A binder to this phosphopantetheine attachment site, from Actinomycetes, faces a largely helical surface where charged side chains lie among aromatic and aliphatic ones. It must cover nonpolar patches without leaving nearby polar groups unpartnered. The binder here is a 117-residue nanobody. All structures and outcomes are computational: a prediction, not an assay, settles each comparison.

Target sequence: MIDTSTGSTPQPAFDPAPRQPTAESLARWLVQHVAAYTRLSADAIDRTAPLTGYGLDSVAALSLCGDIEDEFDLAVEPTVAWDHPTVEALVAYLLDALGPRPETA

Starting nanobody: QVQLVESGGGLVQSGDSLRLSCTASGRTFSKLVLGWYRQAPGKRRELVADIFSSGSKYYADSVKGRFTISRDNTKDTVYLQMNSLKPEDTAVYYCNAEDIREQADYWGKGTQVTVSS

Folding the sequences together gives this model.
């Protein structure tokens, strides 16, 4: 019954593309926070570009650290934005810090 | 565990408005990322909008300026206000709740929105 609840409306658990929604959610969250700290549009933030290129200073980097801990209940080093200097690198770091989840059967 | 129940879908005319609601139960609602996805026949499910616990919001380009997402943590409810509806908005709309810390997400059964020209 659960796996056939509507017949023509597939459940997300059968689509392998959505199994990484956490990575995309983290990327969107990070882009929005970096944009806010640097007073840029979110559209201006390239996920592969070094954050220092956007003028992210040490006060903003500490704020990012605190916001990560508050939003995700993760303890991160105050240097996290320097150690992982792009949105893409921060996403990878945060996924590893969250721990492994079954992504494929 | 989070259970999600959507409501507010239906058949409307082009240019009309609808408001979708999704009520969650079972976990601390305020810490979840809440979102609306849609899937038209023969297409992949796409993110329409989401809203983080911080209040940060995202909208797909196709709906910017027409749709508004909001959340009411006192009612454990997320809303999608859909204005200026177009036939291209016809889809099943799914509520999604994501627990980033647990790397888990939860889906409603979906609610049909049909926009006739």
């Amino acid at each position: 019954m659960i796996d056939t609840s509507t017949g023509s409306t597939p459940q997300p658990a059968f689509d392998p593309a959505p199994r990484q929604p956490t990575a995309e959610s983290l990327a969107r969250w990070l882009v929005q926070h970096v944009a806010a700290y640097t007073r840029l549009s979110a559209d201006a933030i390239d996920r592969t570009a070094p954050l220092t290129g956007y003028g992210l200073d040490s006060v903003a980097a500490l704020s990012l650290c605190g916001d990560i801990e508050d939003e995700f209940d993760l303890a991160v080093e105050p240097t996290v934005a320097w150690d992982h200097p792009t949105v893409e690198a921060l996403v990878a770091y945060l996924l590893d810090a969250l721990g492994p989840r079954p992504e494929t059967a | 565990q989070v259970q999600l129940v959507e409501s507010g879908g239906g058949l409307v005319q082009s240019g009309d408005s609808l408001r979708l609601s999704c009520t969650a139960s079972g976990r601390t609602f305020s810490k979840l990322v809440l979102g609306w996805y849609r899937q038209a026949p023969g297409k992949r499910r796409e993110l329409v909008a989401d809203i983080f616990s911080s209040g940060s919001k995202y909208y797909a380009d196709s709906v910017k300026g027409r749709f508004t997402i909001s959340r009411d943590n006192t009612k454990d409810t997320v809303y999608l206000q859909m204005n200026s509806l177009k036939p291209e908005d016809t889809a099943v709309y799914y509520c999604n709740a994501e627990d980033i810390r647990e790397q888990a997400d939860y889906w409603g059964k979906g609610t049909q929105v049909t926009v006739s020209s």

Numbering is sequential along each chain rather than by an antibody scheme. Residues belong to the binder unless assigned to the target. Each trial modifies the reference, the best design so far.

## Trial 1

S53A removes a CDR2 hydroxyl that hydrogen-bonds to target E71. Relative to the starting design, the variant is predicted to bind far better, and it becomes the reference. A53 bonds to E71 through its backbone. The pose shifts: F52 settles against target E71 and F72, and S54 gains a bond to E71, while Q103 loses one to target G99. The benefit likely comes from this reseating of the loop.

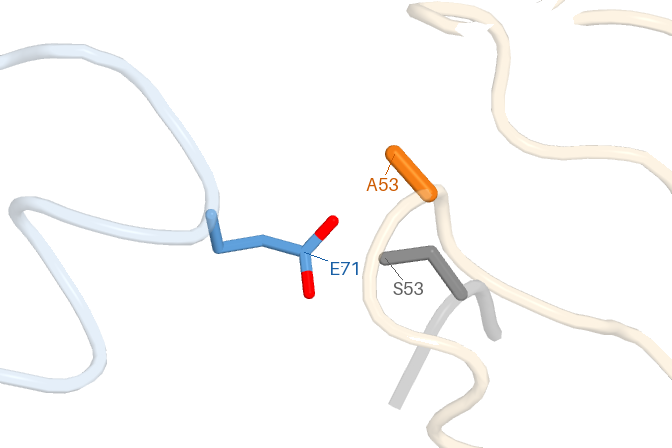
S53A beside target E71, with the old side chain in gray, the new one in orange and target residues in blue. Each close-up shows one of several predicted models, with close polar atoms joined by dashes; the discussion ignores those that don't recur across predictions.

## Trial 2

R101L replaces a CDR3 arginine resting against target L98. The replacement reduces predicted affinity and is dropped. Leucine keeps that contact, so the contacts do not explain the loss.

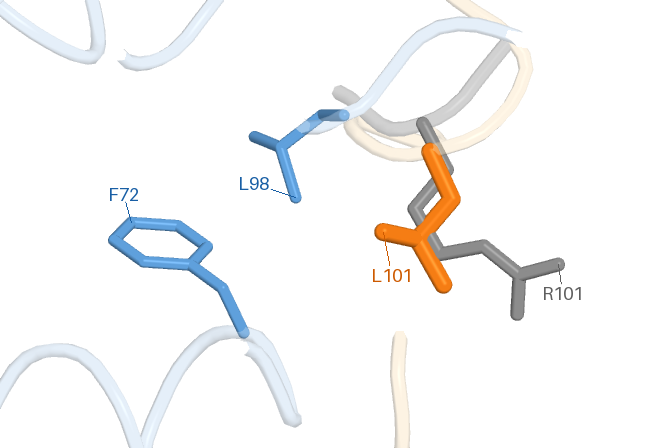
R101L with target F72 and L98.

## Trial 3

T28G, S54R and Q103R are combined. T28 has no steady contact, S54 bonds to target E71, and Q103 touches target L95 and bonds to its backbone. With these replacements, the binder is expected to bind about equally well, so the reference stands. R54 lies along target D70 and E71, keeping only the backbone bond, and R103 additionally reaches target T22. I100 leaves target L26, so gains and losses may cancel.

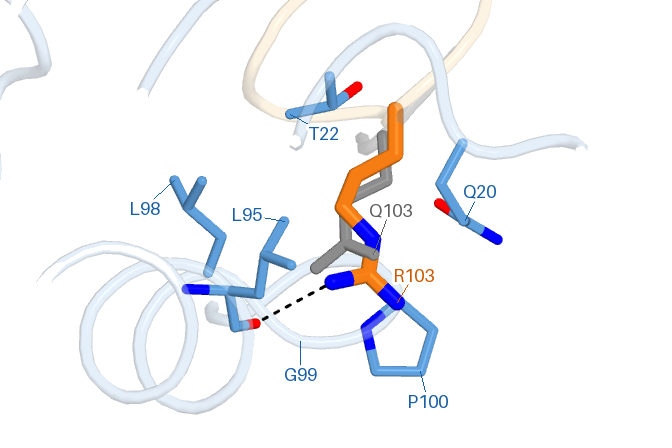
Q103R with target residues including T22, L95 and G99.

## Trial 4

Y58F removes the hydroxyl from a CDR2 ring lying against target R28 and Q32. It leaves predicted potency about unchanged and is not retained. In a shifted pose, F58 still meets R28 but not Q32, suggesting that the hydroxyl is dispensable.

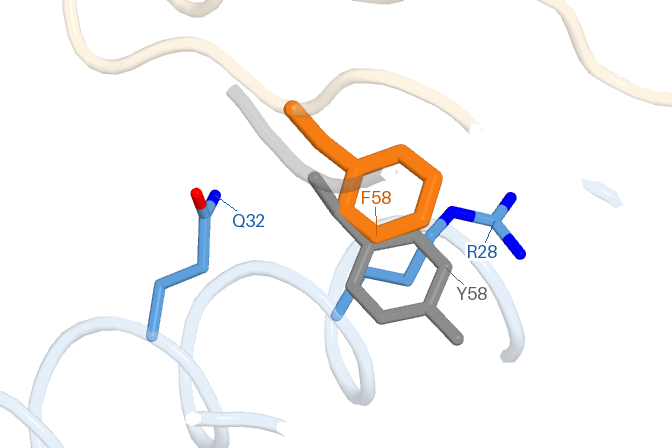
Y58F with target R28 and Q32.

## Trial 5

S54R and Q103R return, now with S56T. S54 bonds to target E71, Q103 engages target L95, and S56 only grazes target W29, Q32 and H33. The predicted effect is favorable for binding, and all three are carried forward.

T56 fits against W29 and Q32 and hydrogen-bonds to H33. R54 lies along the acidic target pair D70 and E71. R103 bonds to the backbone of target L95 and G99, despite the like charge of target R101 nearby. The pose shifts, and K64 forms a salt bridge with target D43. Comparison with trial 3 points toward threonine, which adds a packing methyl while keeping a hydroxyl, although S56T is not tested alone.

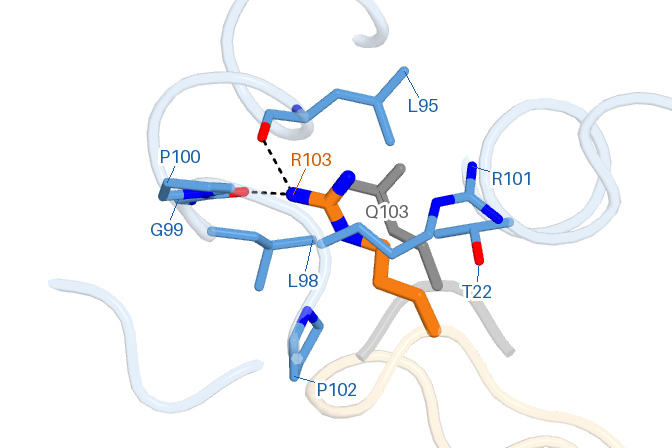
Q103R with target residues including T22, L95, G99 and R101.

## Trial 6

D50R, A53E and Y58I alter CDR2, where D50 forms a salt bridge with target R28, Y58 lies against that arginine, and A53 bonds to target E71 through its backbone. The variant is predicted to bind far worse than the reference and is discarded. No reliable pose emerges. Repulsion is plausible, since R50 would face an arginine and E53 a glutamate, but the individual effects cannot be separated.

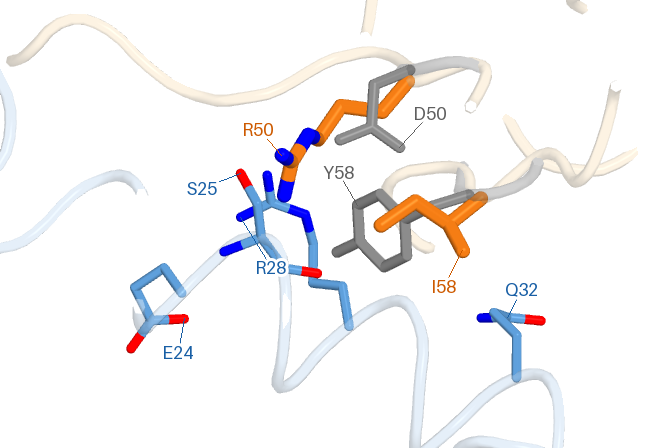
Y58I and D50R laid onto the earlier design's pose, with target E24, S25, R28 and Q32.

## Trial 7

T28G, A53S and K57I replace a residue without steady contact, the backbone partner of target E71, and a lysine skimming target Q32, respectively. The set is roughly neutral for predicted affinity and is not kept. S53 adds a side-chain bond to E71, I57 stays marginal, and R103 loses contact with target T22 and P102. Serine appears tolerable here, so the advantage of alanine in trial 1 may depend on its neighbors.

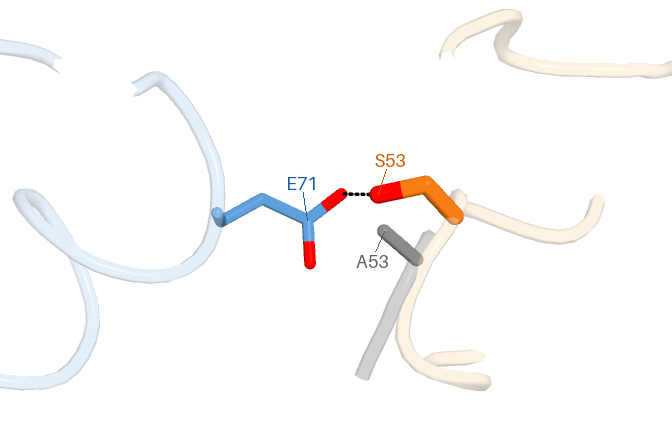
A53S with target E71.

## Trial 8

A53S and K57I are next joined by D99N. A53 bonds to target E71, K57 brushes target Q32, and D99 has no lasting partner. The binder is predicted to bind about as well as before, and the reference is unchanged. S53 again adds a bond to E71, perhaps offset as R101 loses its bond to target F72 and R103 loses some packing. N99 makes no steady contact.

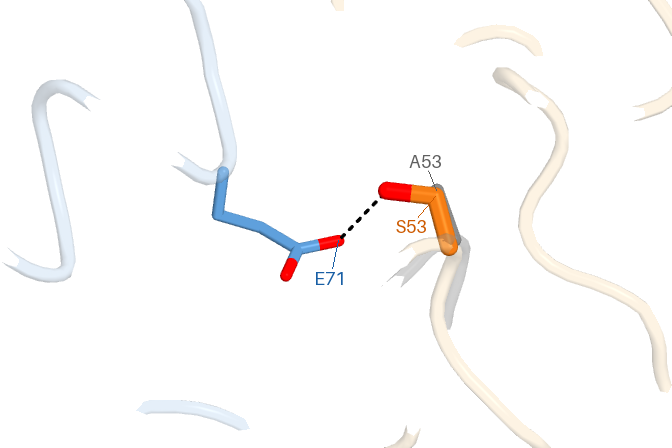
A53S beside target E71.

## Trial 9

E98F, I100T and R103Y alter CDR3. E98 hydrogen-bonds to target T22 and S25, I100 contacts target T22, F72 and L98, and R103 bonds to the backbone of target L95 and G99. The replacements render the binder far less potent in the prediction and are rejected. The complex cannot be placed with confidence. Phenylalanine cannot reproduce the glutamate's bonds and threonine offers less nonpolar surface, but neither can be singled out.

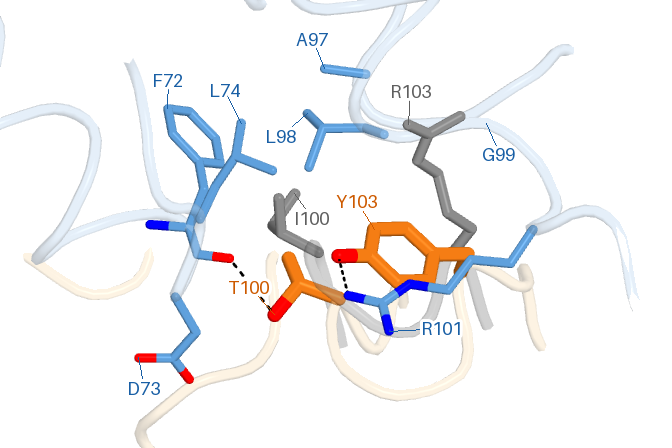
R103Y and I100T with target residues including F72, L98, G99 and R101.

## Trial 10

A53S, G55D and T56S are made together. A53 bonds to target E71, G55 has no steady contact, and T56 engages target W29, Q32 and H33. The computed effect is strongly unfavorable for binding, and the reference stays. S53 adds its bond to E71, but S56 only grazes its neighbors and F52 leaves target F72. Loss of the threonine methyl may contribute, as may D55, which finds no partner and could restrict the loop more than glycine does.

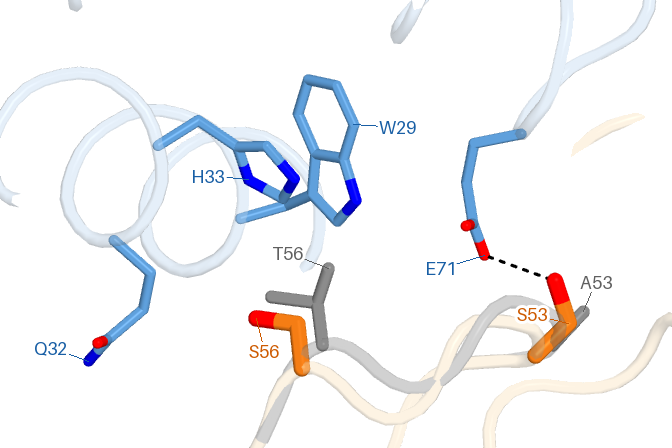
T56S and A53S with target W29, Q32, H33 and E71.

## Trial 11

R54T, T56L and R103H replace the residues engaging target D70 and E71, target W29, Q32 and H33, and target residues including L95 and G99, respectively. Relative to the reference, the variant is predicted to bind worse and is set aside. T54 adds a bond to E71, but L56 cannot bond to H33, and H103 merely rests against target L98 and G99. The pose shifts and K64 separates from target D43. These lost polar contacts together may account for the decline.

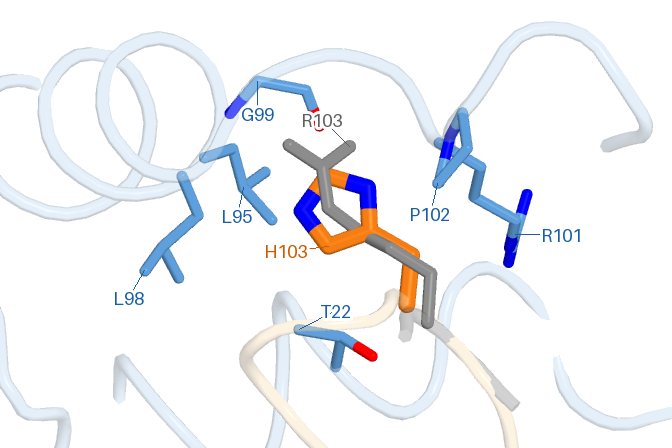
R103H with target residues including L95, L98, G99 and R101.

## Trial 12

T28G alone removes a CDR1 side chain with no steady target contact. The replacement is about neutral for predicted affinity and is not adopted. Glycine makes no steady contact either, consistent with a position outside the interface.

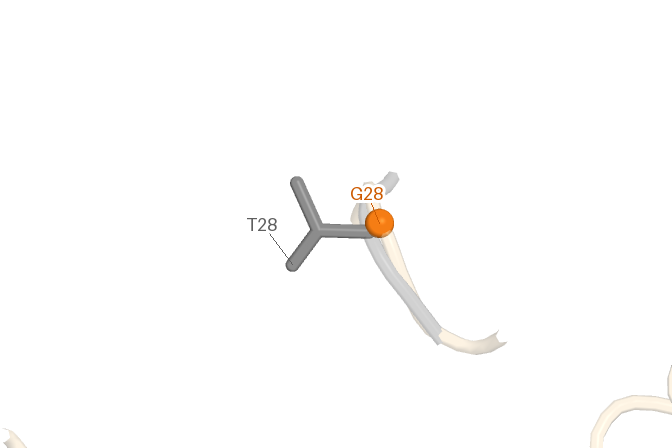
T28G, with no target residue close enough to be drawn.

## Trial 13

T56L, Y58E and E102D are combined. T56 engages target W29, Q32 and H33, Y58 lies against target R28, and E102 skims target P102. With these replacements, the binder is expected to bind far worse, and none is kept. The pose changes: L56 now meets target P21, L26, W29 and E71, E58 moves to target P21 and T22, and D102 has no steady contact. The salt bridge from K64 to target D43 is lost. The new contacts apparently compensate poorly for the displacement of CDR2.

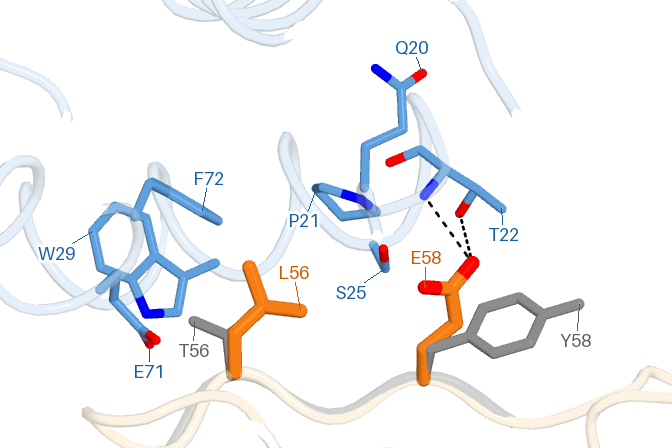
T56L and Y58E, with the old binder laid onto the new pose, among target residues including P21, T22, W29 and E71.

## Trial 14

F52K, I100F and R101K are introduced. F52 contacts target S25, W29, E71 and F72, I100 contacts target T22, F72 and L98, and R101 bonds to the backbone of target F72 and D73. The set makes the binder far less potent by prediction and is discarded. No dependable pose is obtained. A charge among aromatic rings, extra bulk at position 100 and the lost guanidinium at 101 are all possible causes.

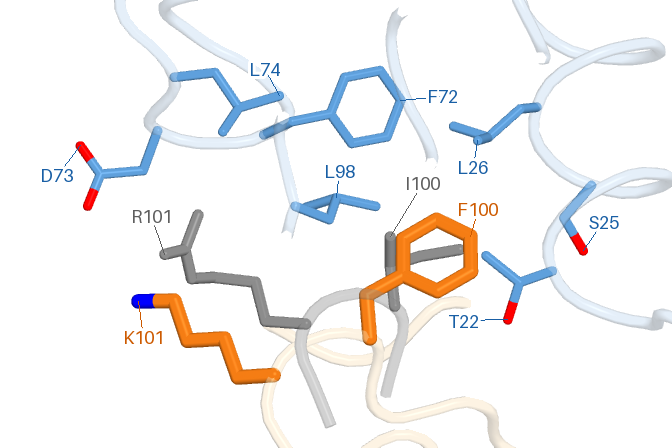
I100F and R101K laid onto the earlier design's pose, with target residues including T22, F72, D73 and L98.

## Trial 15

R103N shortens a side chain that touches target T22, R101 and P102 and bonds to the backbone of target L95 and G99. The predicted effect is unfavorable for binding, so arginine stays. N103 bonds only to T22. The pose shifts, separating T56 from target Q32 and H33, and K64 from target D43. A long hydrogen-bond donor here probably helps hold the whole binder in position, even beside a like charge.

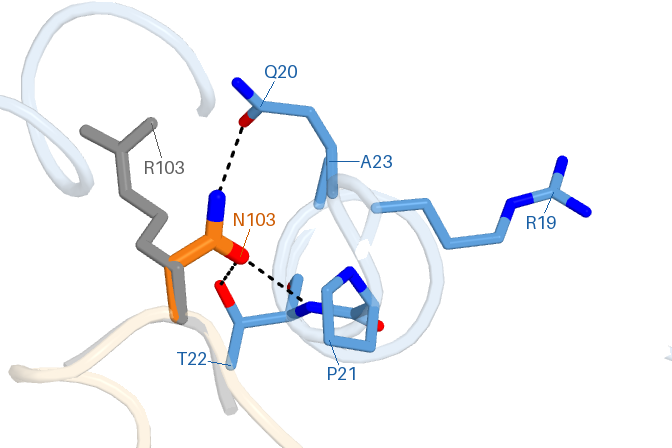
R103N, with the old binder laid onto the new pose, near target R19, Q20, P21, T22 and A23.

## Trial 16

V33L, K57I and A104V replace two residues without steady contact and the lysine that brushes target Q32. The variant is predicted to bind better than the reference and takes its place. L33 lightly touches target S25 and R28, I57 remains marginal, and V104 has no steady partner. R103 gains target L98, while F52 loses target S25 and F72. These contacts do not clearly explain the improvement.

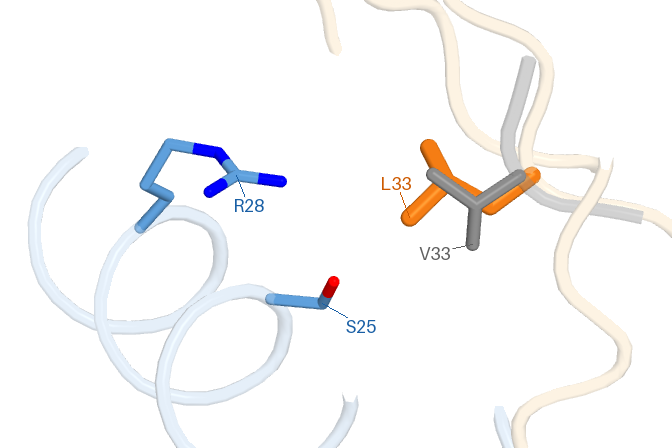
V33L with target S25 and R28.

## Trial 17

L33I, R54S and T56S are combined. L33 grazes target S25 and R28, R54 lies along target D70 and E71, and T56 engages target W29, Q32 and H33. The replacements greatly reduce predicted affinity and are dropped. I33 grazes only S25, S54 bonds to E71 but leaves D70, and S56 loses both the close packing and the H33 bond. F52 regains target S25 and F72, to no net benefit. As in trial 10, serine at 56 accompanies a large loss, though again with other changes.

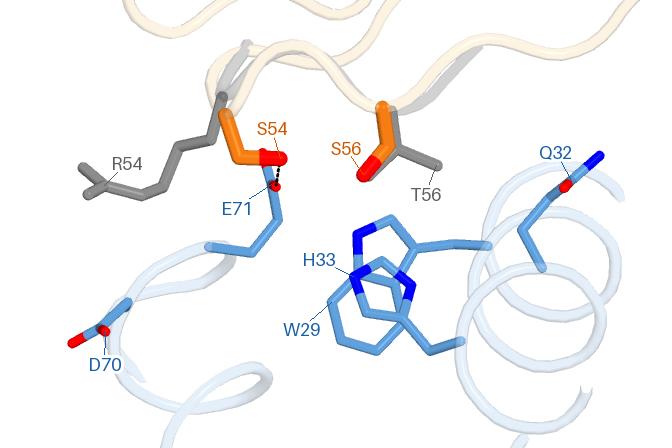
T56S and R54S with target W29, Q32, H33, D70 and E71.

## Trial 18

T28G, D99N and D105E replace two residues lacking steady contact and a CDR3 aspartate that just reaches target P21. With these changes, the binder is predicted to bind better, and all are kept. E105 forms a salt bridge with target R19 and rests against P21, while G28 and N99 remain without partners. F52 regains target S25, and R103 target T22. The longer reach of glutamate is the likeliest explanation, although it is not isolated.

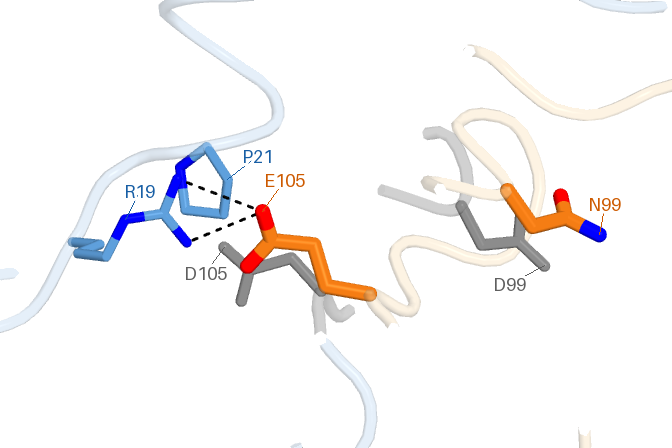
D105E and D99N with target R19 and P21.

## The resulting design

The best design is that of trial 18, with a confidently modelled interface and far better predicted binding than the start. It carries T28G, V33L, S53A, S54R, S56T, K57I, D99N, Q103R, A104V and D105E.

Final sequence: QVQLVESGGGLVQSGDSLRLSCTASGRGFSKLLLGWYRQAPGKRRELVADIFARGTIYYADSVKGRFTISRDNTKDTVYLQMNSLKPEDTAVYYCNAENIRERVEYWGKGTQVTVSS

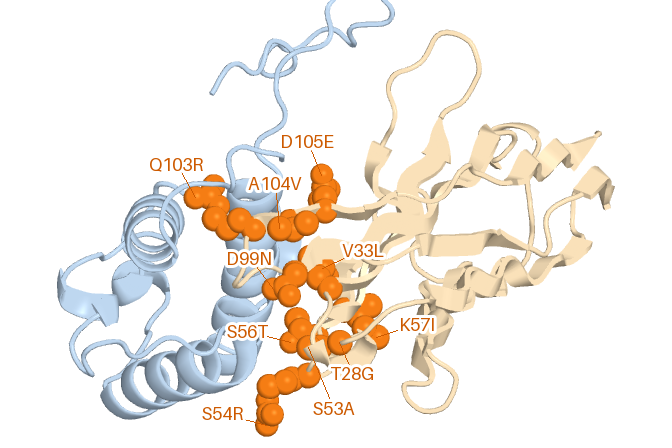
The final complex, with the target in pale blue, the binder in pale orange and side chains that differ from the start as orange spheres.

## What the target wants

In and around CDR2, the predictions favor an acid at 50 and an aromatic ring at 58 for target R28, and an aromatic at 52 against target W29 and E71. They favor a small residue at 53, arginine at 54 along target D70 and E71, and threonine at 56, which both packs and bonds to target H33. Framework K64 supplies a positive partner for target D43.

In CDR3, they favor glutamate at 98 for target T22 and S25, isoleucine at 100 against target F72, arginines at 101 and 103, and glutamate at 105 to reach target R19.

The predictions disfavor leucine at 101 and asparagine at 103, each tested alone. On evidence from combined replacements, they also disfavor serine or leucine at 56, like charges facing target R28 or E71, and disruption of the contacts made by F52, E98 and I100.